Researcher: A tryptophan, with a second right beside it, marks this site on a DUF559 domain-containing protein from Actinomycetes. The binder is a 70-residue minibinder that meets it with two helices.

Target sequence: MIQRHSPEEALVVLESAVNLELIAPADARALINAAPVRKRRALEHFQLGAQSGSETRLRLFFQQRRVKVKSQAFIPGVGRVDMLVGRSWIVEADSHAHHSAGFNIEVDRDRDLNAWELGYERTRFTYQQIWWSWERTQQALLAGLASKRHLRPPKPRAA

Starting binder: SPPNPDELSDEQLLRIFSRFDRFLKNLKRIAEERGFSEEQEEDMFEIALVVLDFALFKAVIKAREERAAQ

This is the structural model for those sequences.
Amino acid sequence: MIQRHSPEEALVVLESAVNLELIAPADARALINAAPVRKRRALEHFQLGAQSGSETRLRLFFQQRRVKVKSQAFIPGVGRVDMLVGRSWIVEADSHAHHSAGFNIEVDRDRDLNAWELGYERTRFTYQQIWWSWERTQQALLAGLASKRHLRPPKPRAA
Amino acid sequence: SPPNPDELSDEQLLRIFSRFDRFLKNLKRIAEERGFSEEQEEDMFEIALVVLDFALFKAVIKAREERAAQ
Repeated sequence: MIQRHSPEEALVVLESAVNLELIAPADARALINAAPVRKRRALEHFQLGAQSGSETRLRLFFQQRRVKVKSQAFIPGVGRVDMLVGRSWIVEADSHAHHSAGFNIEVDRDRDLNAWELGYERTRFTYQQIWWSWERTQQALLAGLASKRHLRPPKPRAA
Repeated sequence: SPPNPDELSDEQLLRIFSRFDRFLKNLKRIAEERGFSEEQEEDMFEIALVVLDFALFKAVIKAREERAAQ
């Protein structure tokens, strides 16, 4: 990741992170030194970490408001989802998976259709929406909670 | 076991996220001042996510060490 970017962008980010005490200077040096050796593996590792942090931000939003949420829920016919809010609302942090080799759009679309047919609402947020646009994303989440649809069980649409 | 942000308290998570939000706001300001293109801003954001991952990792490791010392 860092190796693909202009030194200017990397220096701006890392200097700012140290100045704001998000990381120590030694950590910034370690990030610079580690990137060239294990480029593909390091990228995959950090993408998974960013996914975990993004999911945590969304989960914490609901827990702070005392909304029932089940992380990594398994739904028959749909599969594993990032979180099930209430009884019928699937909320997910969209991974950087569009660039990963394992992504299969046909399988992903089948899961979306299955969830819809079973009566689930599904909302996905990008990392940009969760981090750059958190206030707007919070407004969308609040609107979803205000609808109270998540308090009802999923009602099959195809039957 | 792999570090998981769920090992942190809500208070610790909120502090890290608040610092990260301020960090992102500062990066956007710098990008505007320097006339960064959209591609440069996206590159900056990708690196910023690496910083978040590292900050969360270190926080979990520290929390584990504190529990082991009790």

Modeller: That residue is target Trp131, surrounded by binder Phe17, Phe20 and Leu24 from the first helix and Phe45 and Leu52 from the second. All the structures and binding effects here are computed predictions, not laboratory measurements. Each candidate makes swaps in the best binder so far, called the reference.

Researcher: Is the K28E candidate a better binder than the starting design?

Modeller: No, it's predicted to be poorer. Binder Lys28, in the first helix, rests against target Trp132. The candidate can't be placed reliably on the target, so its new contacts are unknown, but a long, positive side chain plausibly suits an aromatic ring better than a shorter, negative one. Lysine stays.

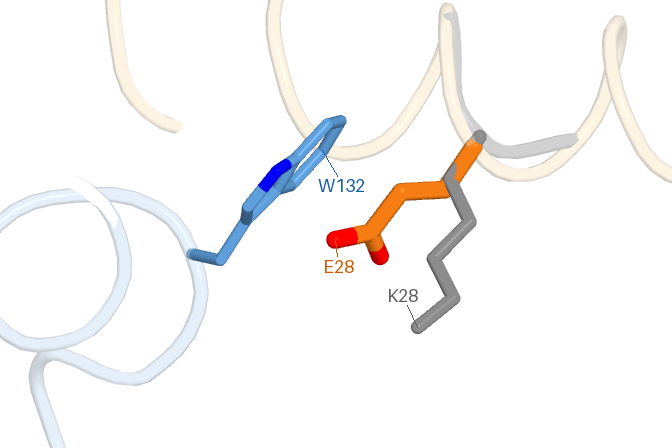
K28E overlaid on the earlier pose near target Trp132, with the old side chain gray, the new one orange and the target blue. Throughout, dashed lines are the polar contacts of just the one model drawn; the text follows the consensus of the predictions, so the two can differ.

Researcher: What is the expected outcome of F17Y?

Modeller: Binding is likely impaired, so the reference stands. Binder Phe17, in the first helix, nestles among target Thr56, Arg57, Leu60 and Trp131. Tyrosine's placement is uncertain. I infer that its added hydroxyl lacks either room or a hydrogen-bond partner in that pocket.

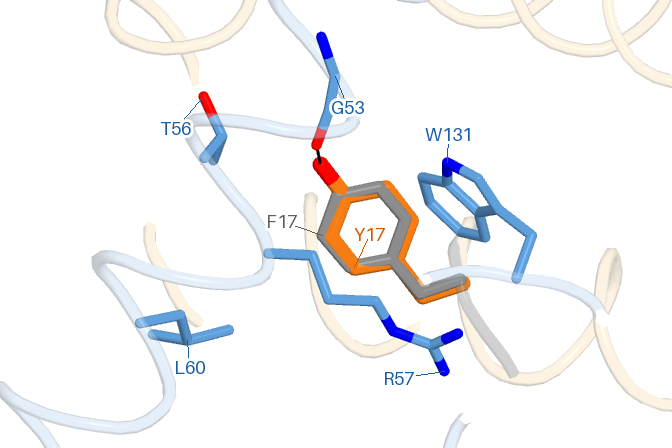
F17Y among target Gly53, Thr56, Arg57, Leu60 and Trp131.

Researcher: Are F17M, K28V and V50G together likely to harm binding?

Modeller: Yes, they're predicted to be very harmful, and none is kept. They remove the ring from that same pocket, shorten the side chain beside target Trp132, and strip away second-helix Val50, which touches target Phe46. No dependable binding arrangement emerges. Lost packing is a reasonable explanation, though no single swap can be blamed.

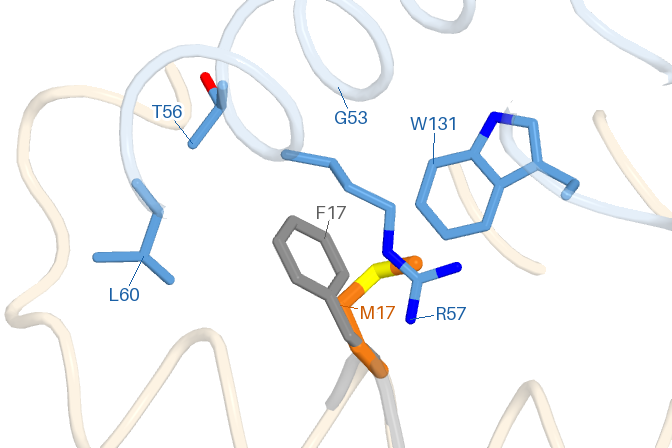
F17M superimposed on the earlier pose, with target Thr56, Arg57, Leu60 and Trp131.

Researcher: Do I30E, A48P and D53Q make a better binder?

Modeller: No, a far poorer one is predicted. In the reference, which stays, first-helix Ile30 meets target Val12. On the binder's second helix, Ala48 grazes target Val13, and Asp53 lies against target Phe46 and Gly49. The new contacts are unresolved, but proline may disrupt the helix, and glutamate would put a charge against a hydrophobic side chain.

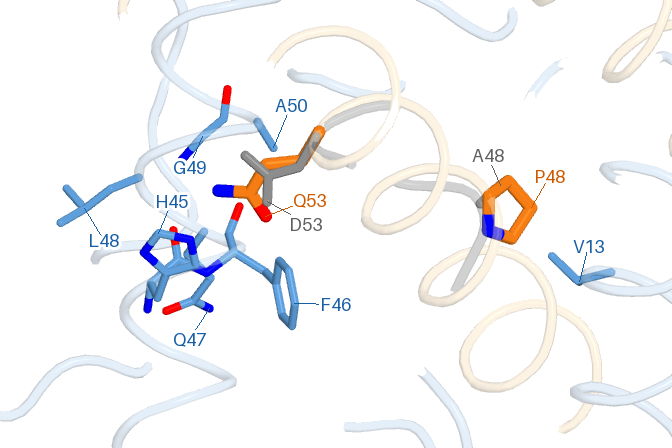
D53Q and A48P overlaid on the earlier pose, with target Val13, Phe46 and Gly49.

Researcher: What should I expect from Q40D, M44I and A55G?

Modeller: Binding is expected to be severely impaired, so all are dropped. They sit in the binder's second helix, where Gln40 hydrogen-bonds to target Glu9, Met44 contacts target Val13, and Ala55 just reaches target Leu22. Without a trustworthy complex, I can only suggest that aspartate repels target Glu9 and glycine loosens the helix.

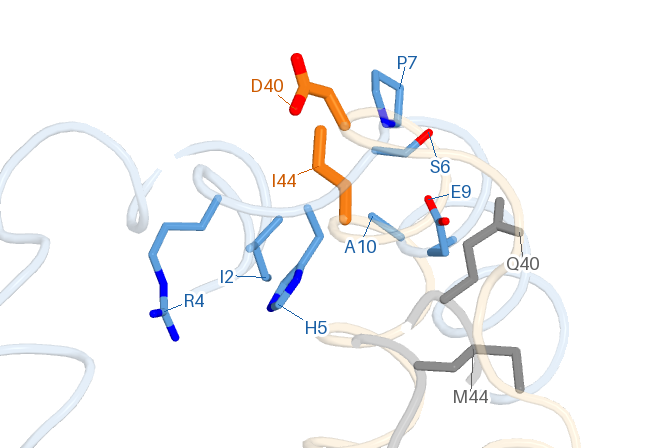
M44I and Q40D set onto the earlier pose near target His5, Ser6, Glu9 and Ala10.

Researcher: Is F36P likely to be harmful?

Modeller: Yes, the predicted harm is large. Binder Phe36, in the loop between the helices, lies along target Glu8 and Glu9. The candidate's position is uncertain, but proline removes a broad contact surface and may force the loop into another shape. Phenylalanine stays.

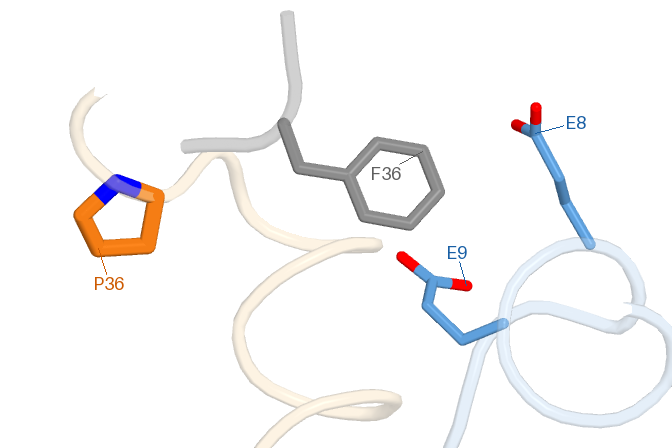
F36P overlaid on the earlier pose beside target Glu8 and Glu9.

Researcher: Is the candidate with A48D, D53Y and F54K a better binder?

Modeller: No, it's modelled as much poorer, with no clear placement, and is discarded. Binder Phe54, in the second helix, covers target Asp27 and Leu31. Lysine could pair with that aspartate but would give up the ring's packing. A charge near target Val13 and a bulky tyrosine near target Gly49 may also contribute.

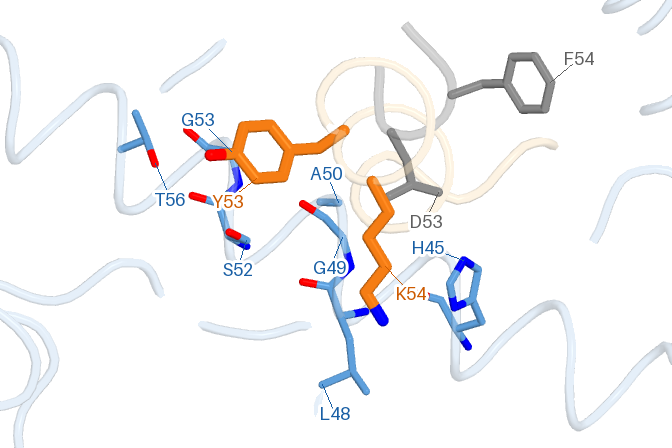
D53Y and F54K superimposed on the earlier pose, with target His45, Leu48, Gly49 and Ser52.

Researcher: How are P5N and L27K expected to compare with the reference?

Modeller: Binding is likely impaired, and neither carries forward. Binder Pro5, in the opening loop, touches target Ser52 and Thr56, while first-helix Leu27 sits against target Val12 and Val13. The new geometry is unreliable, though burying lysine against those valines would presumably be costly.

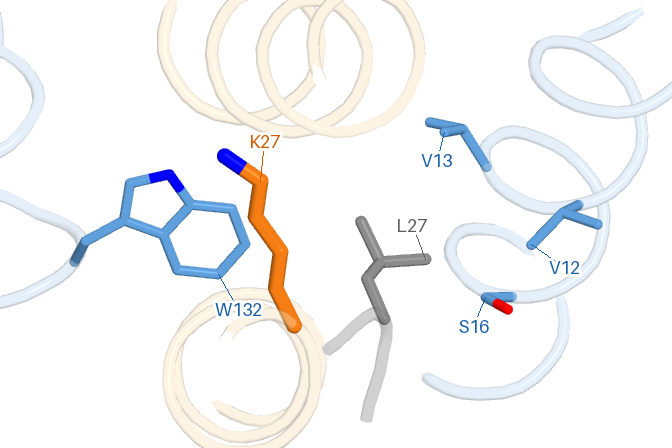
L27K set onto the earlier pose among target Val12, Val13, Ser16 and Trp132.

Researcher: Would F20W, L24I and V50P hurt binding?

Modeller: Yes, badly, according to the prediction, so the reference holds. Binder Phe20 spans target Leu22 and Trp131, and binder Leu24 meets target Trp131 and Trp132. No convincing complex appears. Reshaping those side chains may spoil the fit, and proline may kink the second helix where it faces target Phe46.

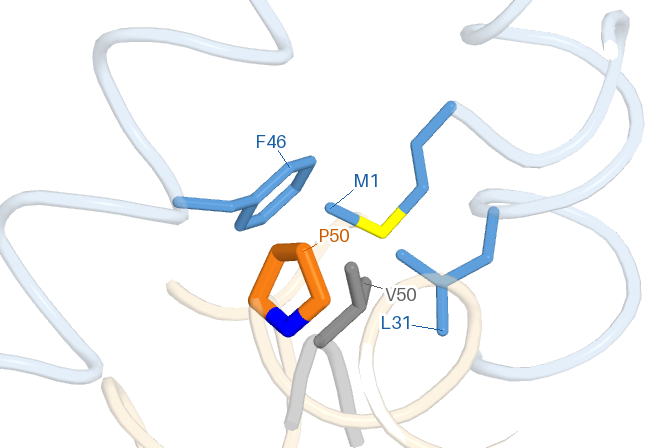
V50P overlaid on the earlier pose near target Met1, Leu31 and Phe46.

Researcher: Is the L52R version a better binder?

Modeller: No, they're predicted to be on par, so leucine stays. In the second helix, binder Arg52 keeps leucine's contact with target Trp131 and also reaches target Ala50, suggesting that its long side chain can stand in for leucine's. Elsewhere, binder Asp10 trades a hydrogen bond to target Gln64 for a salt bridge with target Arg59, while binder Glu46 and Asp53 lose touch with target Met1 and Gly49, respectively.

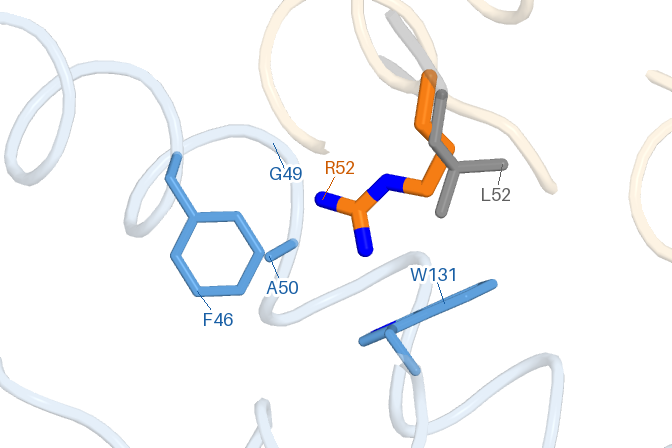
L52R with target Phe46, Gly49, Ala50 and Trp131.

Researcher: What is the outlook for F23D with L49E?

Modeller: Binding is expected to be greatly impaired, and both are dropped. First-helix Phe23 covers target Val13, Ser16, Ala17, Leu20 and Leu22, while second-helix Leu49 leans on target Tyr127. The replacements can't be located with confidence, but both surfaces are largely hydrophobic and probably repay little of the cost of taking a carboxylate out of water.

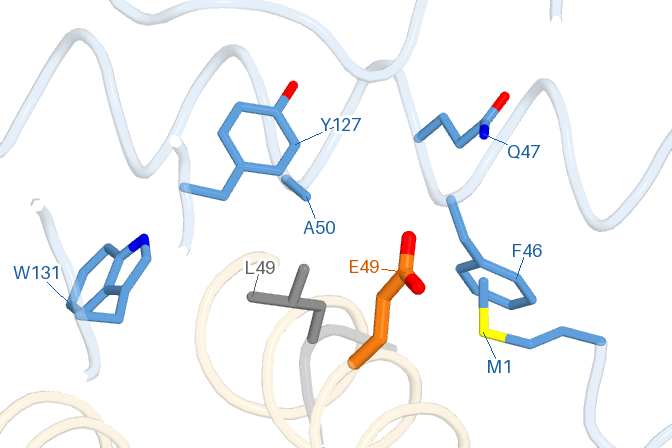
L49E superimposed on the earlier pose, with target Phe46, Tyr127 and Trp131.

Researcher: Is A55V likely to harm binding?

Modeller: No, it's predicted to be beneficial, and this candidate becomes the reference. Where alanine only brushes target Leu22, second-helix Val55 settles against it, probably filling a small hydrophobic gap. Binder Met44 also gains contact with target Trp132 and binder Phe54 with target Ile23, while binder Glu46 leaves target Met1.

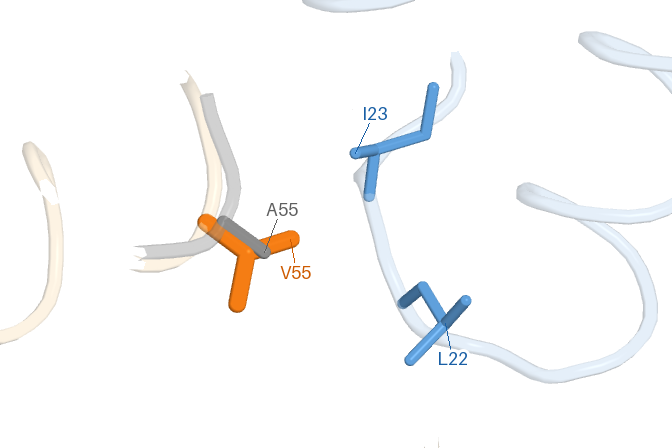
A55V beside target Leu22 and Ile23.

Researcher: Do P5I, F23L and E46F give a better binder than that reference?

Modeller: Yes, a far better one is predicted, and all three carry forward. On the binder's second helix, Glu46 forms a salt bridge with target Arg4, whereas its replacement, Phe46, lies against target Lys39 and Leu43. Binder Leu23 keeps the old ring's partners except target Val13, and binder Ile5 keeps target Ser52 but not Thr56. Binder Met44 gains target Glu9, while binder Asp6 loses its links to target Thr56 and Arg59, and binder Leu13 also leaves target Thr56. The new hydrophobic contact may outweigh those losses, but the swaps aren't tested separately.

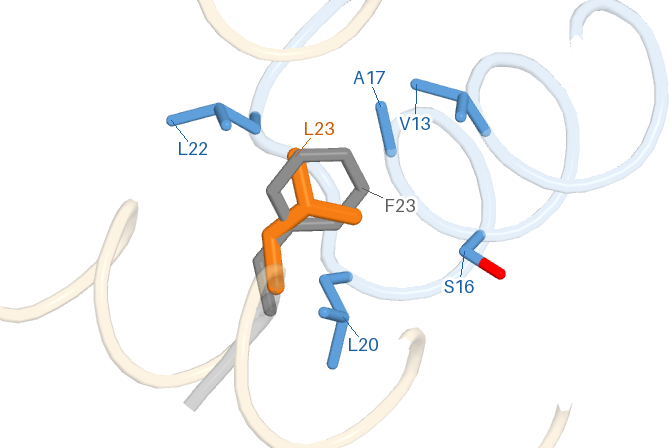
F23L among target Val13, Ser16, Ala17, Leu20 and Leu22.

Researcher: What is the expected result of I5Y and D53E?

Modeller: Binding is likely much impaired, so the reference is unchanged. Binder Tyr5 touches target Gly53 as well as Ser52. Binder Asp53 hydrogen-bonds to the backbone of target Gly49, whereas the longer Glu53 bonds to target His45 while lying against target Phe46 and Gly49. The binder's own Phe46 loses target Lys39, although binder Pro3, Asp6 and Leu13 gain contacts. The lost backbone bond may matter, but the contacts don't explain so large a drop.

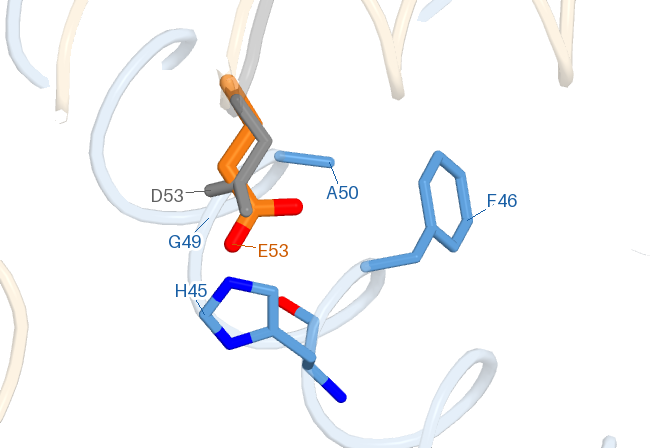
D53E with target His45, Phe46, Gly49 and Ala50.

Researcher: Are L24Y, I30Y and F46N likely to be harmful?

Modeller: Yes, they're predicted to be very harmful, and none is retained. Binder Tyr24 hydrogen-bonds to the backbone of target Trp132 but gives up target Trp131. Binder Tyr30 stays on target Val12 and bonds to target Glu8, while binder Asn46 hardly reaches target Leu43. Among other shifts, binder Asn26 and Lys28 lose hydrogen bonds to target Ser16 and Trp132, respectively. My inference is that the new polar contacts don't make up for the hydrophobic packing given up.

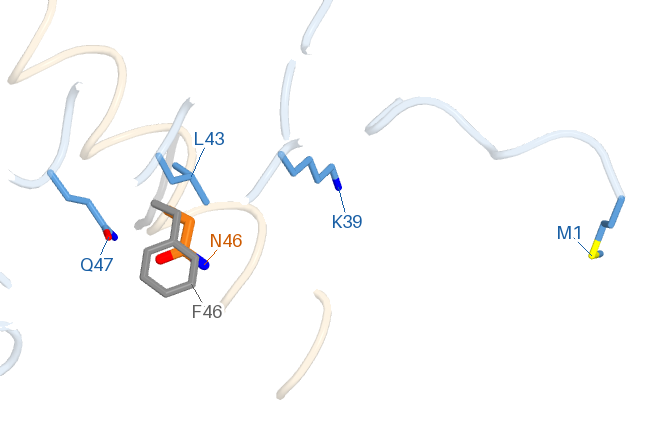
F46N near target Met1, Lys39, Leu43 and Gln47.

Researcher: Is the candidate with S18D and N26E a better binder?

Modeller: Yes, it's predicted to be better and becomes the reference. Both swaps lie in the first helix. Binder position 18 makes no lasting contact before or after, and binder Glu26 only skims target Ser16 and Leu20, losing asparagine's hydrogen bond to that serine. The contacts don't account for the gain; altered overall charge or helix stability is only a possibility.

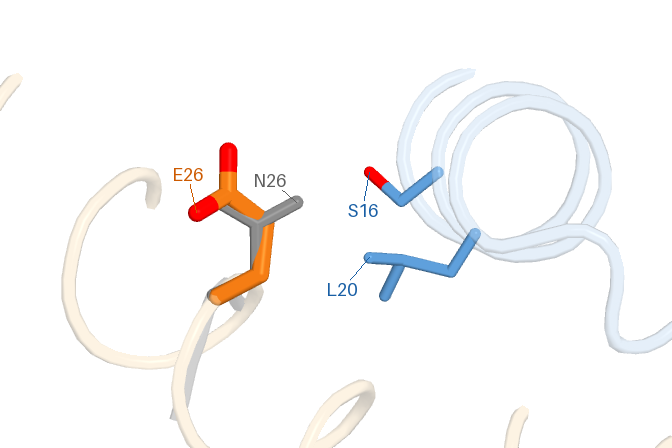
N26E beside target Ser16 and Leu20.

Researcher: Which design is best overall?

Modeller: That one, which carries P5I, S18D, F23L, N26E, E46F and A55V. It is predicted to bind far better than the start, and its interface is modelled with confidence.

Final binder: SPPNIDELSDEQLLRIFDRFDRLLKELKRIAEERGFSEEQEEDMFFIALVVLDFVLFKAVIKAREERAAQ

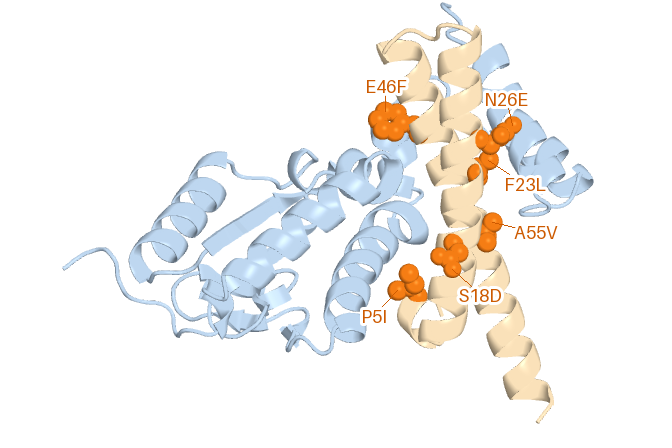
The whole final complex, with the target pale blue, the binder pale orange and side chains that differ from the start as orange spheres.

Researcher: What does this target want from a binder?

Modeller: The predictions favor hydrophobic cover for target Trp131 and Trp132, supplied by binder Phe17, Phe20, Leu24, Leu27, Phe45 and Leu52, with arginine tolerated at 52. Single swaps support binder phenylalanine over tyrosine at 17, lysine over glutamate at 28, phenylalanine over proline at 36, and valine over alanine at 55, facing target Leu22.

Less certainly, grouped swaps favor binder Ile5 beside target Ser52, Leu23 against target Ala17 and Leu20, Phe46 against target Leu43, Asp53 at the backbone of target Gly49, and acidic residues at 18 and 26. Around this core, binder Asp10, Asp21, Arg34 and Lys58 form modelled salt bridges with target Arg59, Arg57, Glu8 and Asp27, respectively, though no swap tests them.

The predictions argue against proline or glycine in the second helix and charges at binder positions 23, 27, 30, 48, 49 and 54, all on evidence from combinations. They also discourage trading hydrophobic packing for a new hydrogen bond.